Designing a nanobody against a Saprospirales DUF429 protein

The site on this DUF429 domain-containing protein from a Saprospirales bacterium mixes aromatic and aliphatic side chains with glycines and exposed backbone. A binder has to cover the greasy parts while finding partners for any polar groups it buries. All structures and binding effects described here come from computation, and none is an experimental finding.

Target sequence: MECLWGIDFGARRSGKTAVAIAIEGKVHFHQVEKGIDTDAWIENLMEKHPPTVVAIDAPLSLPAGWCGGIGDLFYRQCDEELKAMSPLFLGGLTGRAVKFSRKARVAGIDIIEAYPKGVVAKLLNCEYPEVGEDLSPLMKLLPEGTDLQLTAQPANEHQLDALICLVTAFRFAAEEAMTFGKYGEGLIYL

Starting nanobody: QVQLQESGGGLVQAGGSLRLSCAASGRTSSLSIVGWFRQAPGKEREFVTAIVLSDGFANYADSVKGRFTISRDNAKNTAYLQMNSLKPEDTAVYYCAGVEFDPDGRRLKNLYWGQGTQVTVSS

In silico complex, binder last:
């Protein structure tokens, strides 16, 4: 694994999307400027740093009942297990994330749904970290033998959430990530 | 509280079209989603389509994709269901549903239903 990404996925032009990229054992943070089309910006960034694994904080599927199947109309099993927002509450952000994930899979990228709040609640069992806090507890969640150095501290909450997603990407690549939900409806990885 | 009124149902020949309306009144700013469900005699109510009011994101049941289109007019607090290429199996009572989430989106606060409008598609 040479290049892994964590994404905190925000509204299209809000400037709230951040990407944490691990290359050659070093983490670099990237953040879109307000007013810039996030989706085009991500595609350009991928051309420069093509990932093998992407962990993204956004729903990559809809509830089974909403799709005409058997199940709840508003919540996936993974959402209920982790007390996450309904994908429908997030509206068009979910639609953009699903579209992005399809493109990534066609390009041979392993893209997974991450959930930073779940990592904190289930794996760290602590209050949500703030910008500037010691990140050693988070970094200890990395697979054994992973040597990863931050080139800078997260500058804001979005970069922090992107870093937490990146930790999930490493755990997924090492087959250590926890999974929530049911196959076929969509899974959240921690 | 929110009240929903459906209109536009009726009898139509197979292959024809109908347009349903769902007018919302009351605390309409609390709604996040408006959708359509239908119930044929002796069957369970099933999902047809829905639209997120804030950004227009919509989803459709497979049985209606390409034939039905949901839209909304937020200024009129009204959602529309354009039904084209109607088939006898589309015959049902069509219900409008309004969805209200808690402010953080982690719990459903309310689910509102209209009284229904009959759609009958003759062969």
């Amino acid at each position: 694994m040479e290049c892994l990404w964590g994404i905190d996925f925000g509204a299209r032009r809000s400037g709230k999307t951040a990407v944490a990229i691990a290359i050659e054992g070093k983490v670099h943070f990237h953040q879109v400027e307000k007013g810039i089309d996030t989706d085009a910006w991500i595609e350009n960034l991928m051309e420069k740093h093509p990932p093998t694994v992407v962990a993204i904080d956004a729903p990559l599927s809809l509830p089974a009942g909403w799709c005409g199947g058997i199940g709840d109309l508003f919540y996936r099993q993974c959402d209920e297990e982790l007390k996450a927002m309904s994908p429908l509450f997030l509206g068009g952000l979910t639609g953009r994330a699903v579209k992005f994930s399809r493109k990534a899979r066609v390009a041979g990228i392993d893209i997974i749904e991450a959930y930073p709040k779940g990592v904190v609640a289930k794996l760290l069992n602590c209050e949500y970290p703030e910008v500037g806090e010691d990140l050693s507890p988070l970094m200890k969640l990395l697979p054994e033998g992973t040597d990863l150095q931050l080139t800078a501290q997260p500058a804001n909450e979005h970069q922090l959430d992107a870093l937490i997603c990146l930790v999930t990407a490493f755990r997924f690549a090492a087959e250590e990530a926890m999974t929530f939900g049911k196959y076929g409806e969509g899974l959240i990885y921690l | 509280q929110v009240q929903l009124q459906e209109s536009g149902g009726g009898l139509v020949q197979a292959g024809g079209s109908l347009r349903l309306s769902c007018a919302a009144s009351g605390r309409t700013s609390s709604l996040s989603i408006v959708g359509w469900f239908r119930q044929a005699p002796g069957k369970e109510r099933e999902f047809v389509t829905a639209i997120v009011l804030s950004d227009g994101f919509a989803n459709y049941a497979d049985s209606v994709k390409g034939r039905f289109t949901i839209s909304r007019d937020n200024a009129k607090n009204t959602a529309y269901l354009q039904m084209n290429s109607l088939k006898p199996e589309d015959t049902a009572v069509y219900y409008c549903a309004g969805v209200e989430f808690d402010p953080d989106g982690r719990r459903l606060k309310n689910l509102y239903w209209g009284q229904g409008t009959q759609v009958t598609v003759s062969s």

Residues are numbered sequentially along each chain, without an antibody numbering scheme. At the start, the nanobody's CDR2 lies against target Trp66 and a largely helical stretch containing Gly91, Gly92 and Gly95. Its CDR3 meets target Phe74, Tyr75 and the segment from Lys83 to Phe89. Every substitution is in the binder, and each variant is compared with the template, meaning the best design so far.

With Phe101Lys, the binder is predicted to grip the target far worse. In the template this CDR3 phenylalanine sits among target Phe74, Tyr75, Ser86, Leu88 and Phe89, while the lysine variant has no reliable pose. A flexible, charged side chain is probably a poor replacement for a ring in such hydrophobic surroundings. Phe101 stays.

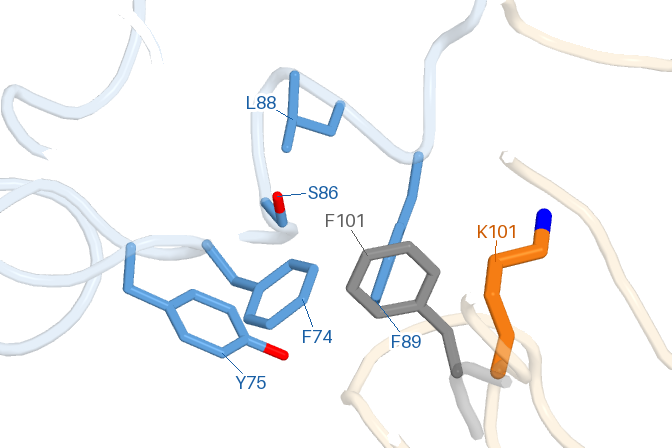
Phe101Lys near target Phe74, Tyr75, Ser86, Leu88 and Phe89, with the old side chain gray, the new one orange and target residues blue. In every panel, a dashed line is a polar contact in that particular model; the text goes by what most predictions agree on, which may be fewer bonds.

Carrying Ser54Arg, the binder is probably stronger than the template. The CDR2 serine makes no lasting contact, whereas arginine hydrogen-bonds to the backbone of target Phe89. Its length and hydrogen-bond donors plausibly let it reach a carbonyl that serine cannot. Binder Arg106 also gains a hydrogen bond to target Tyr115. This variant becomes the template.

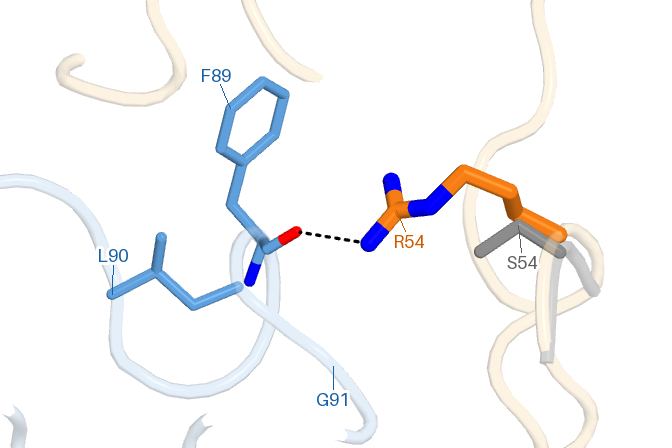
Ser54Arg beside target Phe89, Leu90 and Gly91.

Under Asn59Gly/Leu108Ile/Asn110Glu, predicted affinity moves upward. In CDR2, Asn59 lies against target Trp66 and hydrogen-bonds to its backbone, but glycine only grazes it. In CDR3, Ile108 rests on target Phe74 and Tyr75, giving up the backbone hydrogen bond that Leu108 makes to Tyr75. Position 110 has no persistent contact either way.

Elsewhere, binder Ile33 gains target Phe74, binder Phe57 gains target Trp66 and Leu88, and the Arg106 bond to target Tyr115 disappears. Broader hydrophobic packing may outweigh the lost hydrogen bonds, though no single substitution can be credited. All three enter the template.

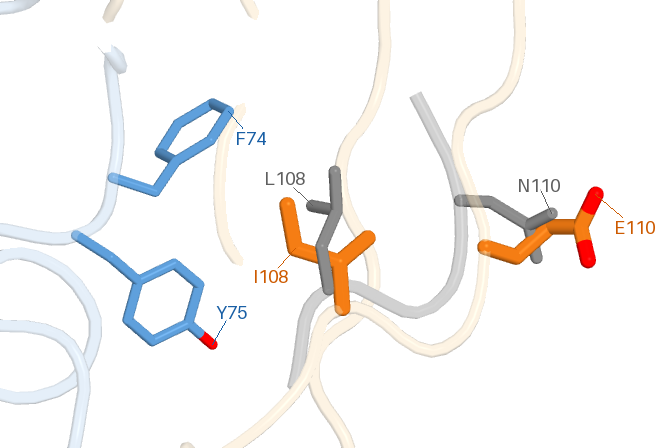
Leu108Ile/Asn110Glu with target Phe74 and Tyr75.

With Val52Ile/Phe57Tyr/Arg106Gly, the modelled grip is much worse. In CDR2, Ile52 trades target Gly91 for Leu88 while keeping Trp66. Phe57 spans target Leu62, Trp66, Leu88, Gly91, Gly92 and Gly95, but tyrosine retains only Gly95. In CDR3, Gly106 loses arginine's bonds to target Tyr75 and Lys83 and pairs with the Ser86 backbone instead.

Binder Arg107 gains contacts, including a salt bridge to target Glu80, but Arg54 loses the bonds it makes in the template to the backbone of target Phe89 and Leu90. Loosening of CDR2 is a plausible cause, although the substitutions cannot be separated. The template is unchanged.

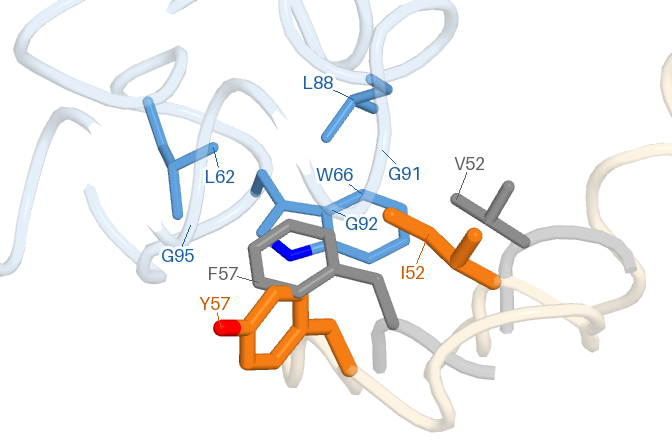
Val52Ile/Phe57Tyr with target Leu62, Trp66, Leu88, Gly91, Gly92 and Gly95.

Carrying Gly59Leu/Arg106Pro, the binder is expected to be far weaker than the template. Leu59 presses against target Leu62 and Trp66, while Pro106 keeps the backbone bond to target Tyr75 and exchanges Lys83 for Met85 and Phe89. The pose shifts, taking binder Ile33 off target Trp66 and Phe74 and breaking the Arg54 bond to target Phe89. Added bulk at 59 or a stiffer CDR3 could be responsible, and neither substitution is kept.

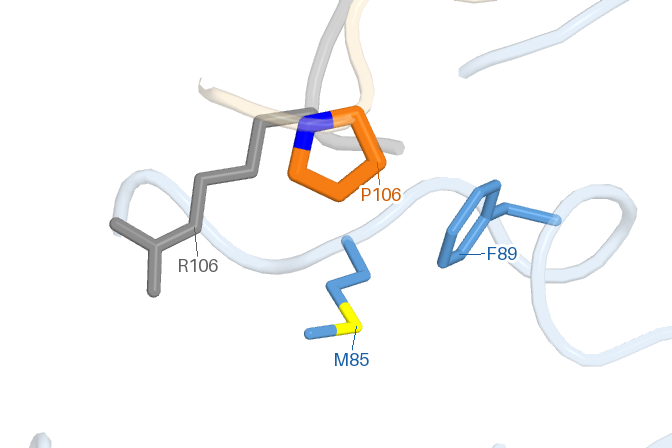
Arg106Pro near target Met85 and Phe89, with the old binder laid onto the new pose.

Under Ala50Gly, computed affinity hardly moves. The CDR2 alanine's methyl group lies on target Trp66. Glycine only brushes that residue, and binder Phe57 loses its contact with it too. This part of the packing seems to contribute little, and the template keeps alanine.

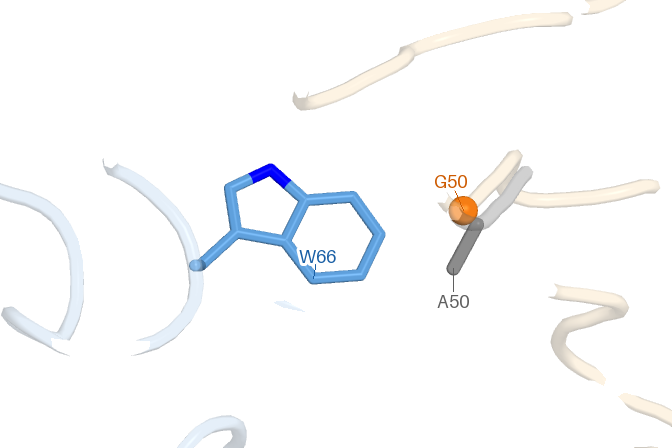
Ala50Gly beside target Trp66.

With Arg106Gln, the binder is predicted to hold the target about as well as before. Glutamine preserves this CDR3 position's backbone bond to target Tyr75, its bond to the Lys83 backbone and its packing on Lys83. It also removes a positive charge near target Lys117, with no evident benefit. The contacts therefore seem not to need arginine's charge, but the template retains Arg106.

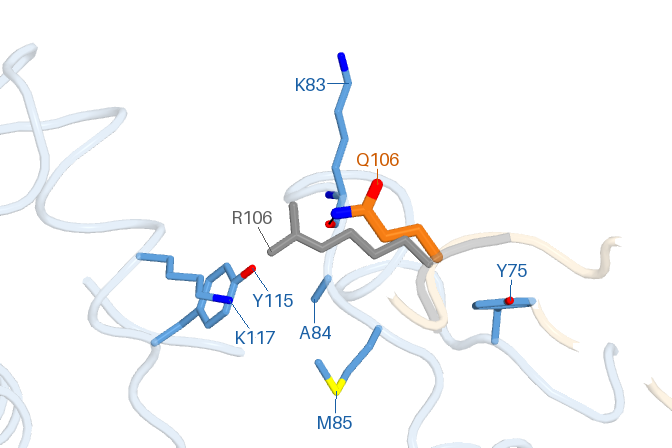
Arg106Gln among target Tyr75, Lys83, Ala84, Met85, Tyr115 and Lys117.

Carrying Pro103Arg/Gly105Tyr/Ile108Asn, all in CDR3, the binder is probably much weaker than the template. Pro103 skims target Phe89, whereas arginine finds no regular partner. Tyr105 keeps glycine's backbone bond to target Tyr75 and lies on Ala84 and Met85, but loses the bond to Ser86. Asn108 abandons target Phe74 and Tyr75, as might be expected of a polar group replacing a hydrophobic one.

Although binder Lys109 picks up target Phe74, Arg106 and Arg107 lose their backbone bonds to target Tyr75. The loop appears less well seated, for which any of the three could be to blame. The variant is set aside.

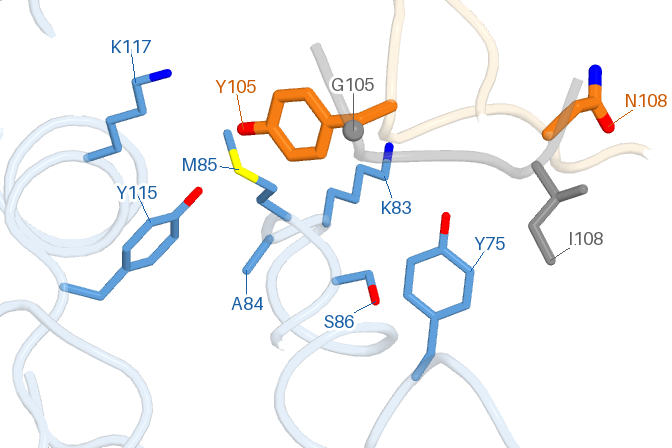
Gly105Tyr/Ile108Asn with target Tyr75, Lys83, Ala84, Met85 and Ser86.

Under Ile51Trp/Phe57Leu/Ala58Tyr, predicted affinity falls sharply. In the template, Ile51 and Ala58 make only glancing contact with target Trp66, while Phe57 covers a wide patch. The variant yields no dependable pose, so its contacts cannot be read. Adding two large rings while removing another may distort CDR2, and the template stands.

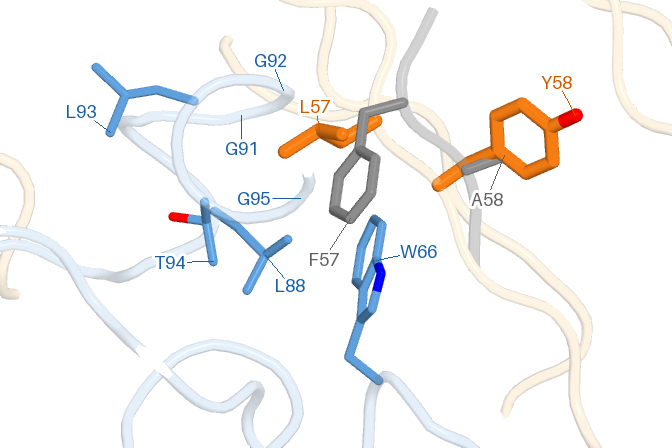
Phe57Leu/Ala58Tyr near target Trp66, Leu88 and Gly91 through Gly95, with the variant laid onto the earlier design's pose.

With Ile51Phe, the modelled grip is worse. Both side chains are only marginally in touch with target Trp66, so the contacts do not explain the drop. This CDR2 position commonly faces into a nanobody's own fold, where a ring may be too bulky. Ile51 stays.

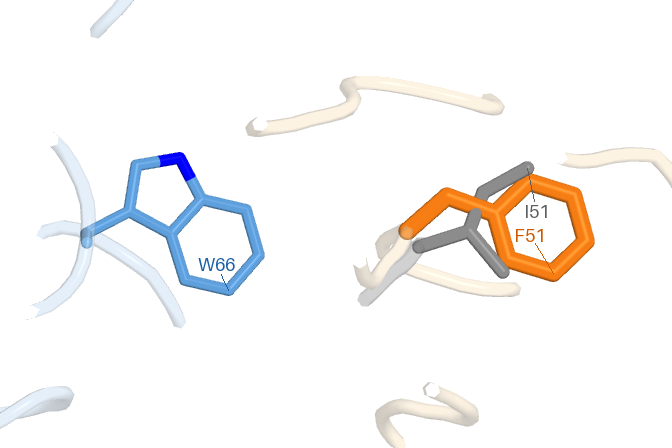
Ile51Phe near target Trp66.

Carrying Asp104Glu/Leu111Tyr, the binder is likely to be stronger than the template, by prediction. Both positions are in CDR3. Glutamate, like aspartate, only grazes target Met85 and Phe89. Leu111 has no stable contact in the template, and tyrosine just reaches target Phe74. These small differences do not account for the gain or show which substitution matters. Both are carried forward.

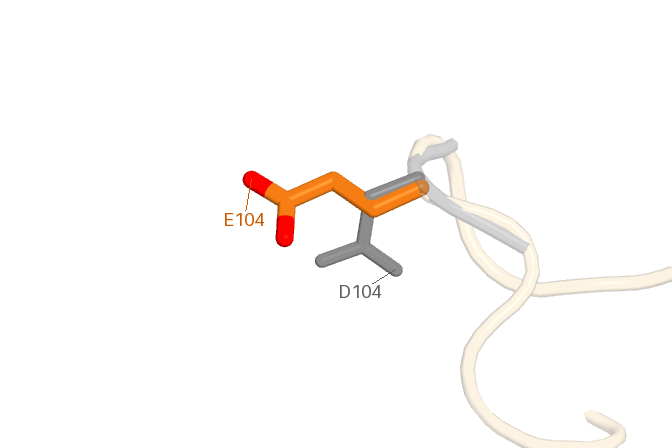
Asp104Glu, with no target residue close enough to be drawn.

Under Ile51Val, computed affinity stays about level. Valine has the same faint contact with target Trp66 as isoleucine. Together with the phenylalanine result, this suggests that the position suits a compact, branched side chain better than a ring. The template keeps isoleucine.

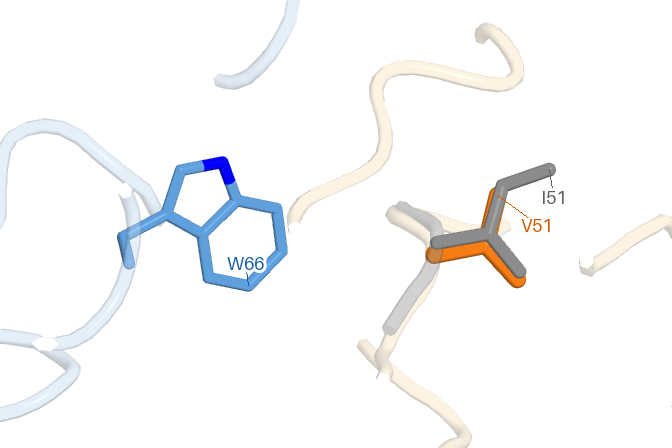
Ile51Val near target Trp66.

With Gly105Phe, the predicted grip is about the same. The CDR3 glycine's backbone bonds to target Tyr75 and Ser86 are lost, and phenylalanine only brushes Met85. Binder Phe101 also comes off target Phe74 and Tyr75. However, binder Arg106 takes over the backbone pairing with target Ser86, settles on Met85 and Phe89, and is no longer close to Lys117. The rearrangement apparently compensates, so glycine is not essential, though it remains in the template.

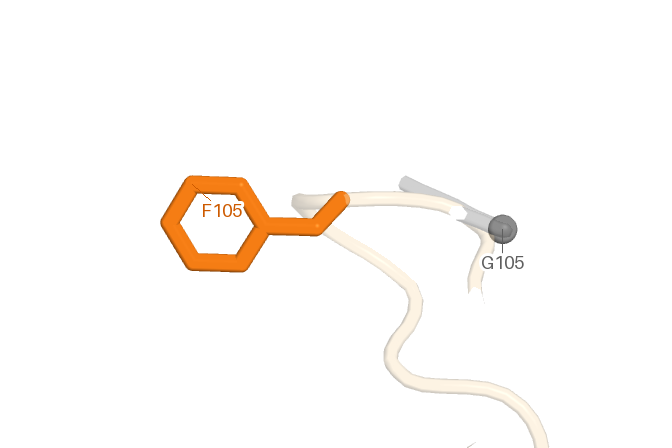
Gly105Phe, with the old binder laid onto the new pose and no target residue close enough to be drawn.

Carrying Phe57Ile, the binder is probably no different in strength from the template. Of the ring's broad patch, isoleucine keeps only target Gly91, and binder Arg54 loses its bonds to target Phe89 and Leu90. Other residues adjust: binder Ile33 and Val52 reach target Leu88, with Val52 leaving Gly91, and binder Asp55 lies against target Gly92.

This repacking may offset the losses. It also cautions against blaming position 57 or the lost Arg54 bonds alone for the earlier combined variants. Phe57 is retained.

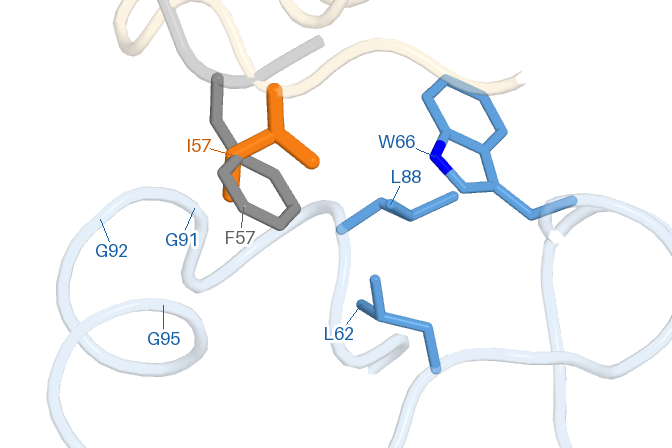
Phe57Ile with target Leu62, Trp66, Leu88, Gly91, Gly92 and Gly95.

Under Asp55Asn/Gly105Asn, modelled affinity moves far downward. In CDR2, Asp55 hydrogen-bonds to the backbone of target Gly92, whereas asparagine bonds to that of Gly91. Asn105 makes no sustained contact, losing glycine's bonds to target Tyr75 and Ser86. On the binder, Val52, Arg54 and Phe57 also lose target Gly91, Leu90 and Trp66, respectively.

Aspartate may suit backbone amides at the start of a target helix better than a neutral side chain does. Alternatively, CDR3 may fail to compensate as it does with Phe105. Neither substitution is adopted.

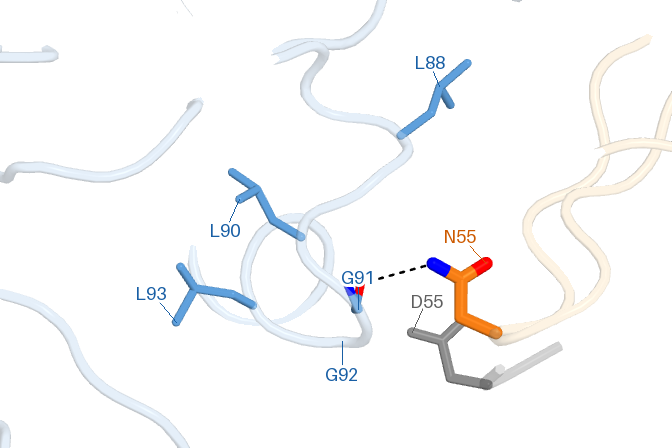
Asp55Asn with target Leu88, Leu90, Gly91, Gly92 and Leu93.

With Phe57Ser/Pro103Ala/Arg107His, the binder is predicted to grip far worse. In the template, Phe57 covers the patch around target Trp66 and Gly91, Pro103 skims target Phe89, and Arg107 bonds through its backbone to target Tyr75. No trustworthy pose emerges for the variant. Serine offers little hydrophobic surface and losing proline may loosen CDR3, but the cause is unresolved. The template is kept.

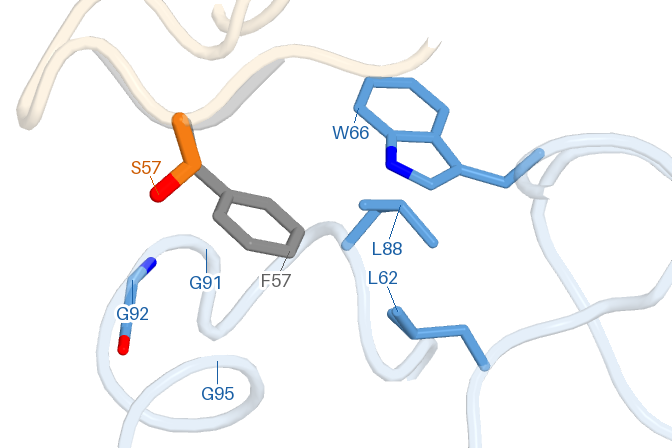
Phe57Ser near target Leu62, Trp66, Leu88, Gly91, Gly92 and Gly95, with the variant laid onto the earlier design's pose.

The best design overall carries Ser54Arg/Asn59Gly/Asp104Glu/Leu108Ile/Asn110Glu/Leu111Tyr. It is predicted to bind far better than the starting nanobody, and its interface is modelled with confidence.

Final nanobody: QVQLQESGGGLVQAGGSLRLSCAASGRTSSLSIVGWFRQAPGKEREFVTAIVLRDGFAGYADSVKGRFTISRDNAKNTAYLQMNSLKPEDTAVYYCAGVEFDPEGRRIKEYYWGQGTQVTVSS

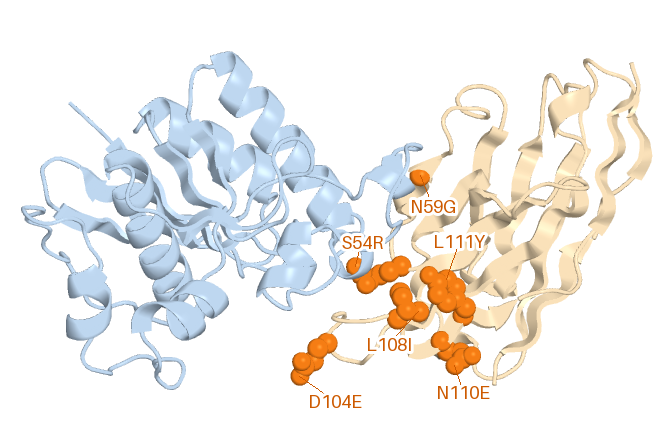
The whole final complex, with the target pale blue, the binder pale orange and side chains that differ from the start shown as orange spheres.

The predictions favor hydrophobic cover over the target's aromatic residues. Binder Phe101 sits among target Phe74, Tyr75, Leu88 and Phe89, with binder Ile33, Val99 and Ile108 adding to the cover on Phe74. Binder Val52 and Phe57 cover target Trp66 and the glycine-rich stretch, although isoleucine serves about equally at 57. Framework Phe37 and Phe47 rest on target Leu73.

The favored polar contacts are largely with the target's backbone. Arginine at binder position 54, the only substitution to give a predicted gain by itself, reaches target Phe89 and Leu90, while binder Asp55 meets target Gly92. The binder backbone from 105 to 107 bonds to target Tyr75 and Ser86, and either arginine or glutamine at 106 can engage target Lys83. Gly59, Glu104, Ile108, Glu110 and Tyr111 are supported only in the combinations that introduce them.

The predictions argue most directly against lysine at binder position 101 and phenylalanine at 51. Serine, tyrosine or leucine at 57, leucine at 59, glycine or proline at 106, replacement of Pro103, and asparagine at 55, 105 or 108 also call for caution, although each appears only alongside other substitutions in variants predicted to be much weaker.